Student: The site on the transcriptional activator FeaR from Klebsiella pneumoniae mixes arginines with a tyrosine and small, uncharged residues. How does an antibody Fv accommodate both charge and nonpolar surface?

The target sequence: MRPVLHQRDPAPSRREKQFQKIIALIDASIQSEHLRPEWLASETGMSVRSLYRLFADQGLVVAQYIKNRRLDLCAQALQNVHDDEKLAGIGYRWGFSDHSHFSTAFKQRFGVTPGEYRKRCR

The starting Fv, numbered sequentially along each chain: VH: QVQLVQSGAEVKKPGASVKVSCKASGYTFTDDLFEWVRQAPRQGLEWMGEIYTYEATTRLNQKFKDRVTMTRDTSTSTVYMELSSLRSEDTAVYYCARYIIRSNEFYWGQGTLVTVSS VL: DIVMTQTPLSLSVTPGQPASISCRSSQSLEMSDGNSPLYWYLHKPGQPPQLLIYEASNRASGVPDRFSGSGSGTDFTLKISRVEAEDVGVYYCMQDSRSPPTFGGGTKVEIK

Co-folded model of the target and the binder:
């Protein structure tokens, strides 16, 4: 007799549903200059402290999550051989206002500069 | 042990400015929220503002926003609150408080007495 | 600004007996996420304030389980199931539902 040990995956908790809603809002707003933790808390009807805790409960820092998400999108753009946009333009398109800051953050995340990254992909 | 050590007591004249420091020992700045709260003699607590140390962004009580500046120095793990155009009613003990978001822990500094008198 | 009203203003308690402190806000503190950003602090004589309860009902790290928070909307309560000598001080509620965060006027707890 096979034991009844298989459980359905539990339904997402209220906090998990809230977290996923916020992740979706981040993705929908990722190019907006207004996407900051304070704006995000306001748009989702929660306190800023609650927003920070929600991400911390997931092992994340919300500001770092947004930055890393933007850097990942920059890397995807750099991989596109049909996209010859200048490096500063790619950083700007994905929310970086300073090319030096963009290049430094990109190198910290990927180990190489954006220009080096693009060369390796082509 | 996490400790916040604030700068020493100050006596100021009306119209002057004061800059209170709050040094965090034991941990490197990461994702922290530092708050400033004051208590005037025989009065309750009053929130002045906060600084999110990851990006140095601030949220200030509008009562003080024209007179208060909050900054941080990551190399020394220190936050600062500067209050300008001091008045006698600014005499208070000024506390910094650190919220370590990752561990959900709160720590308070020992307080800094600022006395404004002529 | 949201006005926070605490009652009683002071409370004299026999050691080992329960104590209850009320905090009422001028507007509902409930956010769209269902949380109420309501905090309880204890300011002991000669010490900086310390956090007891966050988001209405959650005990902060290191806080004894004799402290509990409850309430929603505009009405919140801090309970101490058995008051000890170390619990003396002024208790404050604080809201962070709307800027600026504001404190109640305080409740002084002392031993009878």
């Amino acid at each position: 007799m096979r034991p009844v040990l298989h459980q359905r995956d539990p339904a997402p908790s209220r906090r998990e549903k809230q977290f996923q809603k916020i992740i979706a809002l981040i993705d929908a707003s990722i190019q907006s200059e207004h996407l900051r933790p304070e704006w995000l808390a306001s748009e989702t009807g929660m306190s800023v402290r609650s927003l920070y805790r929600l991400f911390a409960d997931q092992g994340l820092v919300v500001a770092q999550y947004i930055k890393n998400r933007r850097l990942d999108l920059c890397a995807q753009a750099l991989q596109n051989v049909h996209d010859d946009e200048k490096l500063a333009g790619i950083g700007y398109r994905w929310g970086f206002s300073d090319h030096s800051h963009f290049s430094t953050a990109f190198k910290q995340r990927f180990g190489v500069t954006p220009g080096e990254y693009r060369k390796r992909c082509r | 042990q996490v400790q916040l050590v604030q700068s020493g007591a100050e006596v100021k004249k009306p119209g002057a400015s004061v800059k209170v420091s709050c040094k965090a020992s034991g941990y490197t700045f990461t994702d922290d929220l530092f708050e400033w709260v004051r208590q005037a003699p025989r009065q309750g607590l009053e929130w002045m503002g906060e600084i999110y140390t990851y990006e140095a962004t601030t949220r200030l009580n509008q009562k003080f926003k024209d007179r208060v500046t909050m900054t941080r120095d990551t190399s020394t793990s220190t936050v600062y609150m500067e209050l300008s155009s001091l008045r006698s009613e600014d005499t208070a003990v000024y506390y910094c408080a650190r919220y370590i978001i990752r561990s959900n822990e709160f720590y308070w500094g020992q307080g800094t007495l600022v006395t404004v008198s002529s | 600004d949201i006005v926070m009203t605490q009652t009683p203003l002071s409370l004299s308690v026999t050691p080992g007996q329960p104590a209850s402190i009320s905090c009422r806000s001028s507007q509902s503190l409930e956010m769209s996420d269902g949380n109420s950003p309501l905090y309880w602090y204890l300011h002991k004589p000669g010490q900086p304030p310390q956090l007891l309860i966050y988001e209405a009902s959650n005990r902060a790290s290191g806080v004894p389980d004799r402290f509990s928070g409850s309430g929603s909307g505009t009405d919140f309560t801090l309970k101490i199931s058995r008051v000890e000598a170390e619990d003396v001080g002024v208790y404050y509620c604080m809201q962070d539902s709307r800027s600026p965060p504001t404190f109640g006027g305080g409740t002084k707890v002392e031993i009878k």

Tutor: Arginine can pair with an acid or lie against an aromatic ring, so each position needs its own answer. All the structures and binding effects here come from computation, not measurement.

Student: Does heavy-chain Y52L/I101V weaken the interaction with the target?

Tutor: Yes, it weakens the predicted interaction. Heavy-chain Tyr52 rests against target Tyr52 and Ala63, whereas leucine only grazes that tyrosine. The shorter Val101 leaves target Tyr52 for Ala56 and Val61. Uncovering the target's ring probably hurts, though either mutation could be responsible. The start remains the working design.

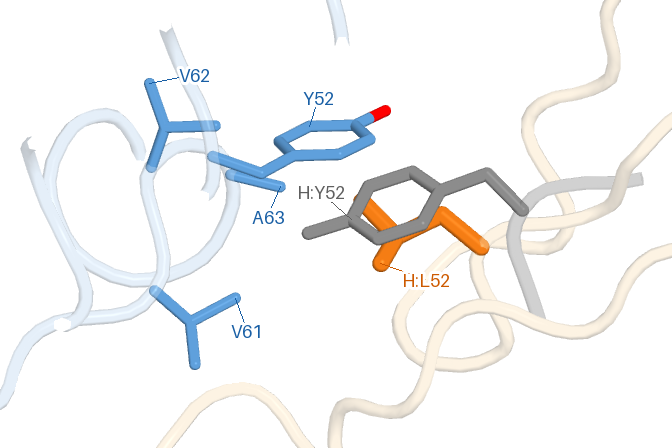
Heavy-chain Y52L near target Tyr52 and Ala63, with the old side chain gray, the new one orange and target residues blue. In every panel, a dashed line is a polar contact in that particular model; the discussion ignores those that don't recur across predictions.

Student: Does binding rise after heavy-chain I101M?

Tutor: No, predicted binding stays flat. Methionine covers target Tyr52 as isoleucine does, suggesting that either nonpolar side chain serves, although heavy-chain Asn104 loses touch with target Arg53. Ile101 stays.

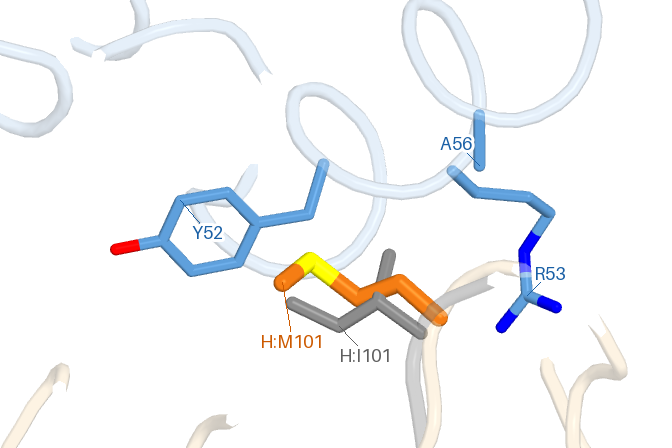
Heavy-chain I101M near target Tyr52, Arg53 and Ala56.

Student: Does heavy-chain L33K with light-chain D33T make the binder stickier?

Tutor: No, it is predicted to be far less sticky. In the working design, heavy-chain Leu33 lies against target Tyr52, while light-chain Asp33 touches target Met46 and makes backbone hydrogen bonds with Arg14 and Gly45. The variant cannot be placed reliably, so a penalty for burying lysine is only a guess.

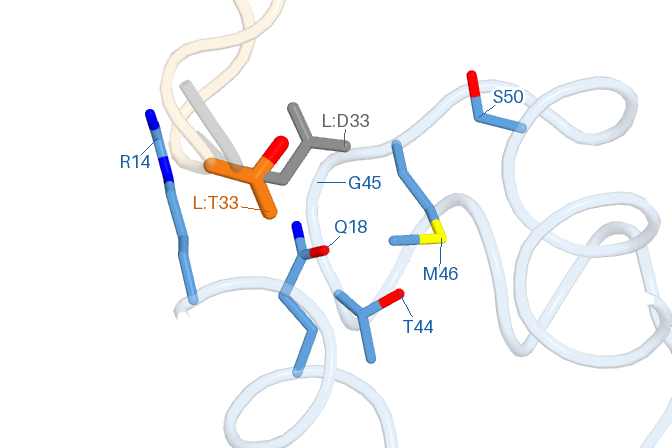
Light-chain D33T near target Arg14, Gly45 and Met46.

Student: Which direction does binding move with heavy-chain L33D and light-chain S32Q?

Tutor: Sharply downward in the prediction. Light-chain Ser32 originally shares a backbone hydrogen bond with target Gly45, but the new arrangement is again too uncertain to read. Both steps replace heavy-chain Leu33 with a charge, which casts suspicion there without isolating it. Neither pair is kept.

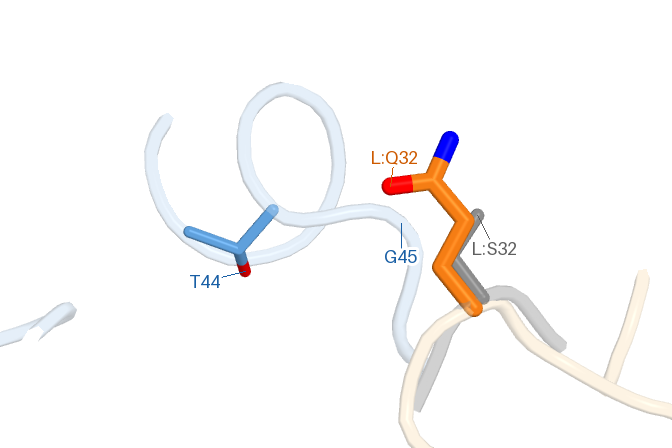
Light-chain S32Q near target Thr44 and Gly45.

Student: Does light-chain S32L weaken the interaction?

Tutor: No, the modelled interaction is essentially unaffected. Leucine preserves the hydrogen bond to target Gly45, plausibly because it uses only backbone atoms. New contacts elsewhere, with target Glu38 and Gln18, bring no clear benefit, so serine stays.

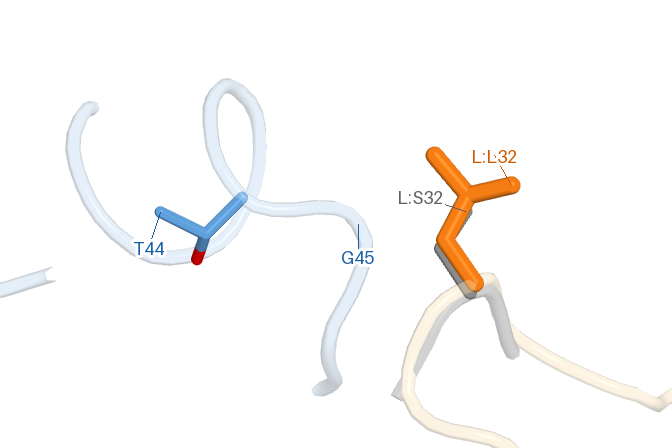
Light-chain S32L near target Thr44 and Gly45.

Student: Does binding rise after heavy-chain E55D/S103A?

Tutor: Yes, predicted binding rises, and both mutations enter the working design. The contacts do not explain why. Either acid at position 55 merely brushes target Ala63, and neither residue at 103 has a lasting contact. Heavy-chain Tyr52 and Asn104 even lose their respective contacts with target Ala63 and Arg53.

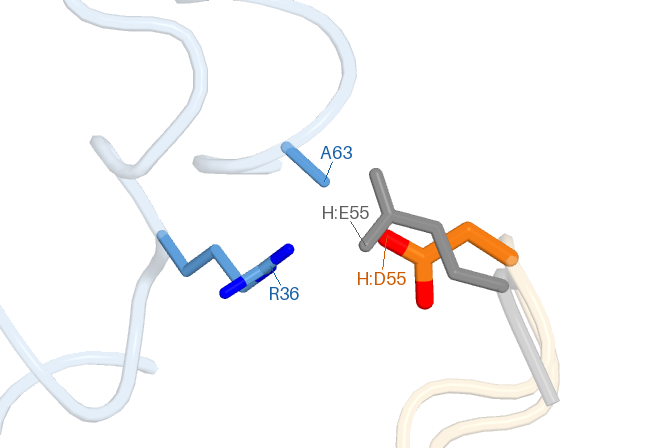
Heavy-chain E55D near target Arg36 and Ala63.

Student: Does heavy-chain Y52R with light-chain G34K make it stickier?

Tutor: No, less sticky by prediction, so the pair is dropped. Arginine keeps the contact with target Tyr52 and adds a hydrogen bond to it. Lysine skims target Arg14, where glycine had no steady partner. Extra positive charge may suit this arginine-rich surface poorly, or the lost aromatic ring may matter.

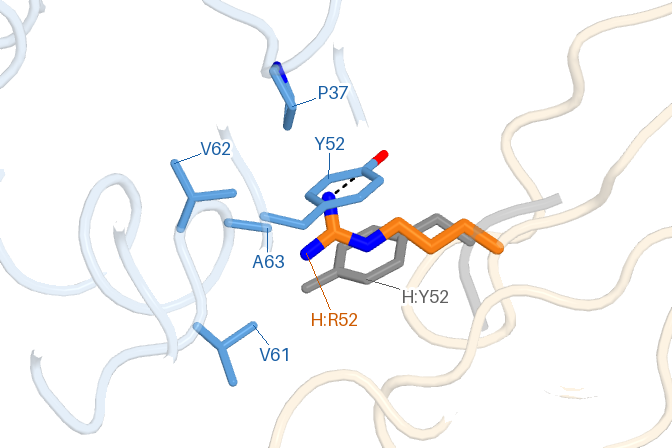
Heavy-chain Y52R near target Tyr52 and Ala63.

Student: Which way does binding move with heavy-chain E35W/T57Y?

Tutor: Upward in the prediction, and both are carried forward. Tyr57 lies against target Arg36 and Glu38, which threonine does not engage. Trp35 trades glutamate's salt bridge with target Arg49 for a glancing contact. The tyrosine's added surface may outweigh that loss, but this step cannot divide the credit.

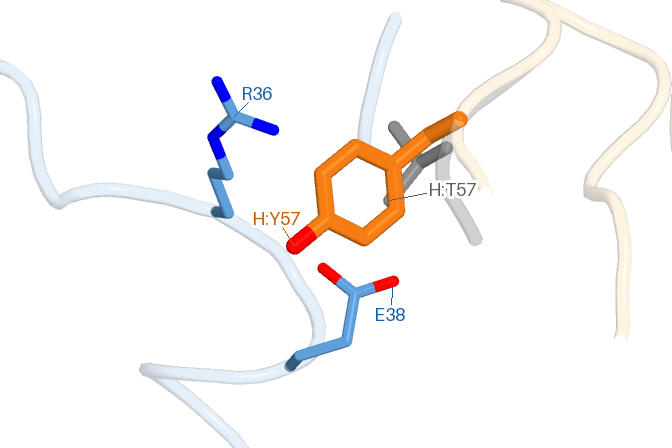
Heavy-chain T57Y near target Arg36 and Glu38.

Student: Does heavy-chain N104Y/F106W weaken the interaction?

Tutor: Yes, the computed interaction weakens, and neither is kept. Tyr104 retains target Arg53, reaches Ala56 and hydrogen-bonds to Asp57, while Trp106 meets target Arg49 more fully than phenylalanine does. However, heavy-chain Tyr52 loses target Tyr52, heavy-chain Tyr54 loses target Val61, and light-chain Asn35 loses its hydrogen bond to target Ser50. The larger rings may gain locally while unseating other loops.

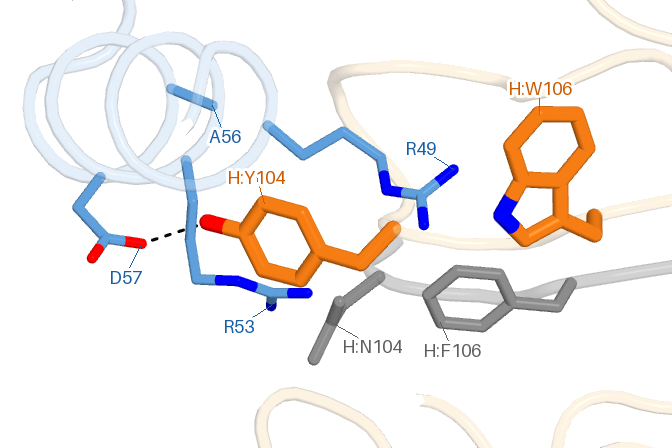
Heavy-chain N104Y/F106W near target Arg49, Arg53, Ala56 and Asp57.

Student: Does binding rise after heavy-chain W35N/Y57I?

Tutor: No, it is predicted to fall. Asparagine grazes target Arg49 much as tryptophan does, but isoleucine gives up the tyrosine's hold on target Arg36 and Glu38. That points toward position 57, without proving it. Both aromatic residues stay.

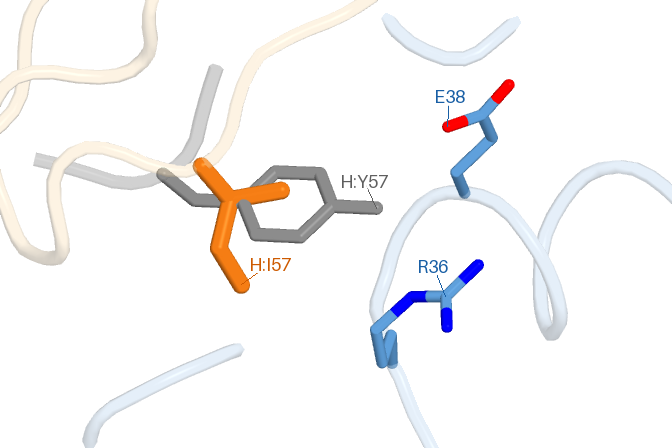
Heavy-chain Y57I near target Arg36 and Glu38.

Student: Does heavy-chain Y57A with light-chain M31Q make it stickier?

Tutor: No, it is expected to be less sticky, and is set aside. Alanine loses target Arg36 and scarcely reaches Glu38. Glutamine keeps methionine's contact with target Met46 and hydrogen-bonds to Ser50, but loses Gly45, as do light-chain Ser32 and Asp33. New polar contacts apparently fail to repay the losses in the two patches.

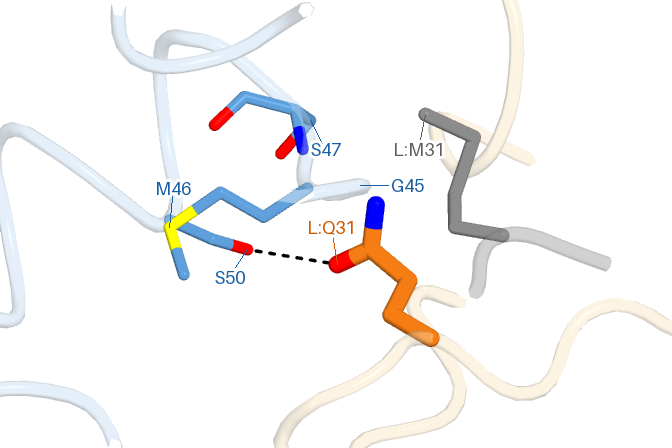
Light-chain M31Q near target Gly45, Met46 and Ser50.

Student: Which direction does binding move with light-chain P37L?

Tutor: Downward, as modelled, so proline stays. Both residues sit against target Ser47. With leucine, light-chain Tyr39 gains a hydrogen bond to target Arg49, but light-chain Asp33 loses target Met46 and light-chain Asn35 loses its bond to target Ser50. Proline's rigidity may hold this loop in a useful shape.

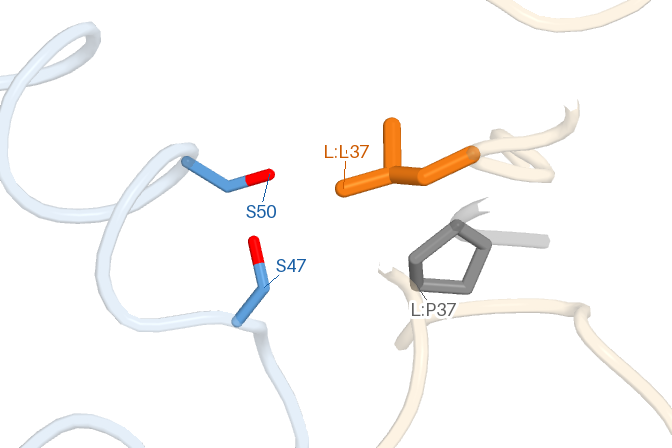
Light-chain P37L near target Ser47 and Ser50.

Student: Does light-chain P101Y weaken the interaction?

Tutor: No, the predicted interaction tightens, and the mutation joins the working design. Proline has no steady target contact, and tyrosine just reaches target Val48. Heavy-chain Tyr99 also settles against target Arg53, while light-chain Asp33 loses its backbone bond to target Gly45. With so little direct contact, the benefit may come from repositioning neighbouring loops.

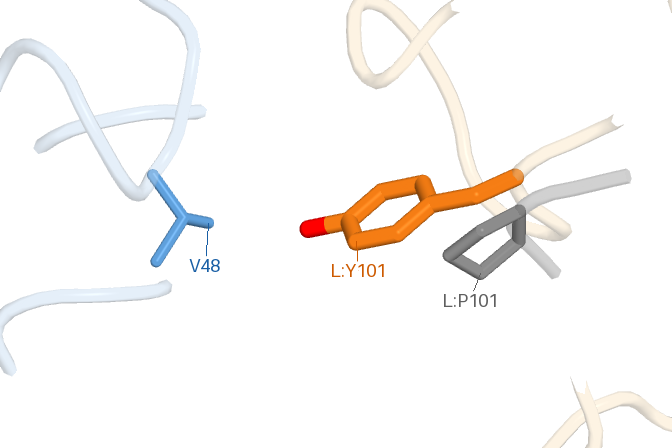
Light-chain P101Y near target Val48.

Student: Does binding rise after heavy-chain I101L with light-chain Y39K?

Tutor: No, predicted binding falls steeply, and both are discarded. Leucine retains the contact with target Tyr52 and adds a backbone hydrogen bond with Arg53. Lysine, however, replaces a ring lying against target Arg49 with a like charge. Polar links to target Lys67 and Arg36 also vanish. Repulsion is the likelier cause, though the mutations are not separated.

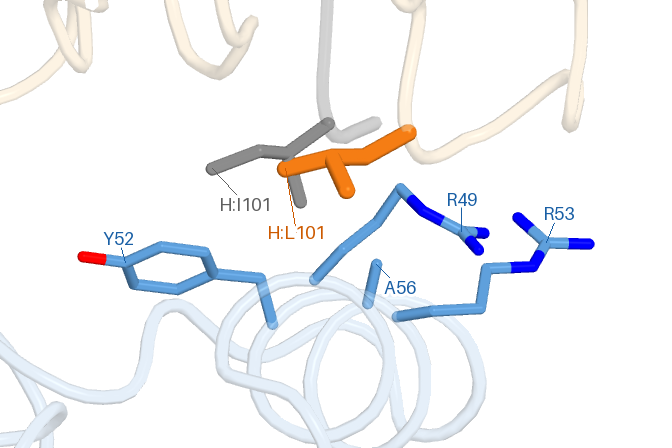
Heavy-chain I101L near target Arg49, Tyr52 and Arg53.

Student: Does heavy-chain A103S make it stickier?

Tutor: No, about equally sticky in the prediction, so alanine stays. Serine brushes target Arg53, where alanine has no steady contact, and heavy-chain Arg102 gains a backbone hydrogen bond with that residue. Since restoring serine changes little, E55D may account for the earlier paired gain, although the surrounding design has since changed.

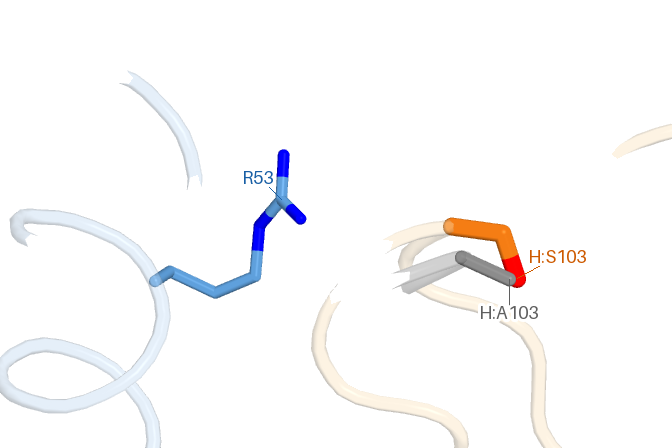
Heavy-chain A103S near target Arg53.

Student: Which way does binding move with heavy-chain D31N?

Tutor: Nowhere; computed binding stays flat. Both side chains rest against target Val61, so the charge seems unimportant to this contact. Asp31 stays.

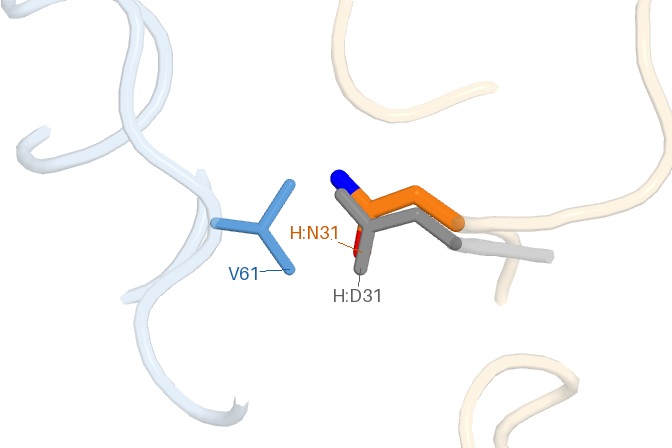
Heavy-chain D31N near target Val61.

Student: Which design ranks best overall?

Tutor: The one carrying heavy-chain E35W/E55D/T57Y/S103A and light-chain P101Y. It is predicted to bind far better than the start, with a confidently modelled interface.

Its sequence: VH: QVQLVQSGAEVKKPGASVKVSCKASGYTFTDDLFWWVRQAPRQGLEWMGEIYTYDAYTRLNQKFKDRVTMTRDTSTSTVYMELSSLRSEDTAVYYCARYIIRANEFYWGQGTLVTVSS VL: DIVMTQTPLSLSVTPGQPASISCRSSQSLEMSDGNSPLYWYLHKPGQPPQLLIYEASNRASGVPDRFSGSGSGTDFTLKISRVEAEDVGVYYCMQDSRSPYTFGGGTKVEIK

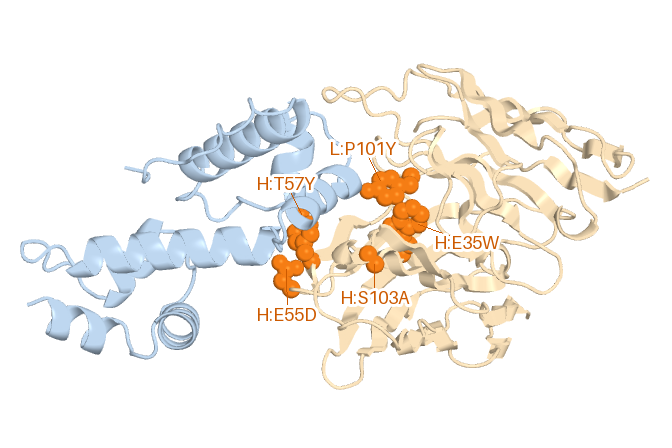
The whole final complex, with the target pale blue, the binder pale orange and side chains that differ from the start as orange spheres.

Student: What does this target want from a binder?

Tutor: The predictions favor nonpolar and aromatic cover for target Tyr52, supplied by heavy-chain Leu33, Tyr52 and Ile101, with methionine tolerated at 101. Nearby, heavy-chain Tyr54 spans target Val61, Ala63 and Gln64. They also favor a ring at heavy-chain 57, against target Arg36 and Glu38, alongside heavy-chain Asp55, which forms a salt bridge with that arginine in the best design.

Target Arg49 sits among heavy-chain Trp35, Tyr99 and Phe106 and light-chain Tyr39, with light-chain Asp96 balancing its charge. Tyrosine is favored over proline at light-chain 101. Along target Gly45 to Ser47, the preferred light-chain loop keeps Met31, Pro37 and a backbone hydrogen bond from position 32.

Mostly on the evidence of paired mutations, the predictions disfavor charge at heavy-chain 33, new positive residues beside the target's arginines, and enlarging heavy-chain 104 and 106 together, where added contacts come at the expense of existing ones.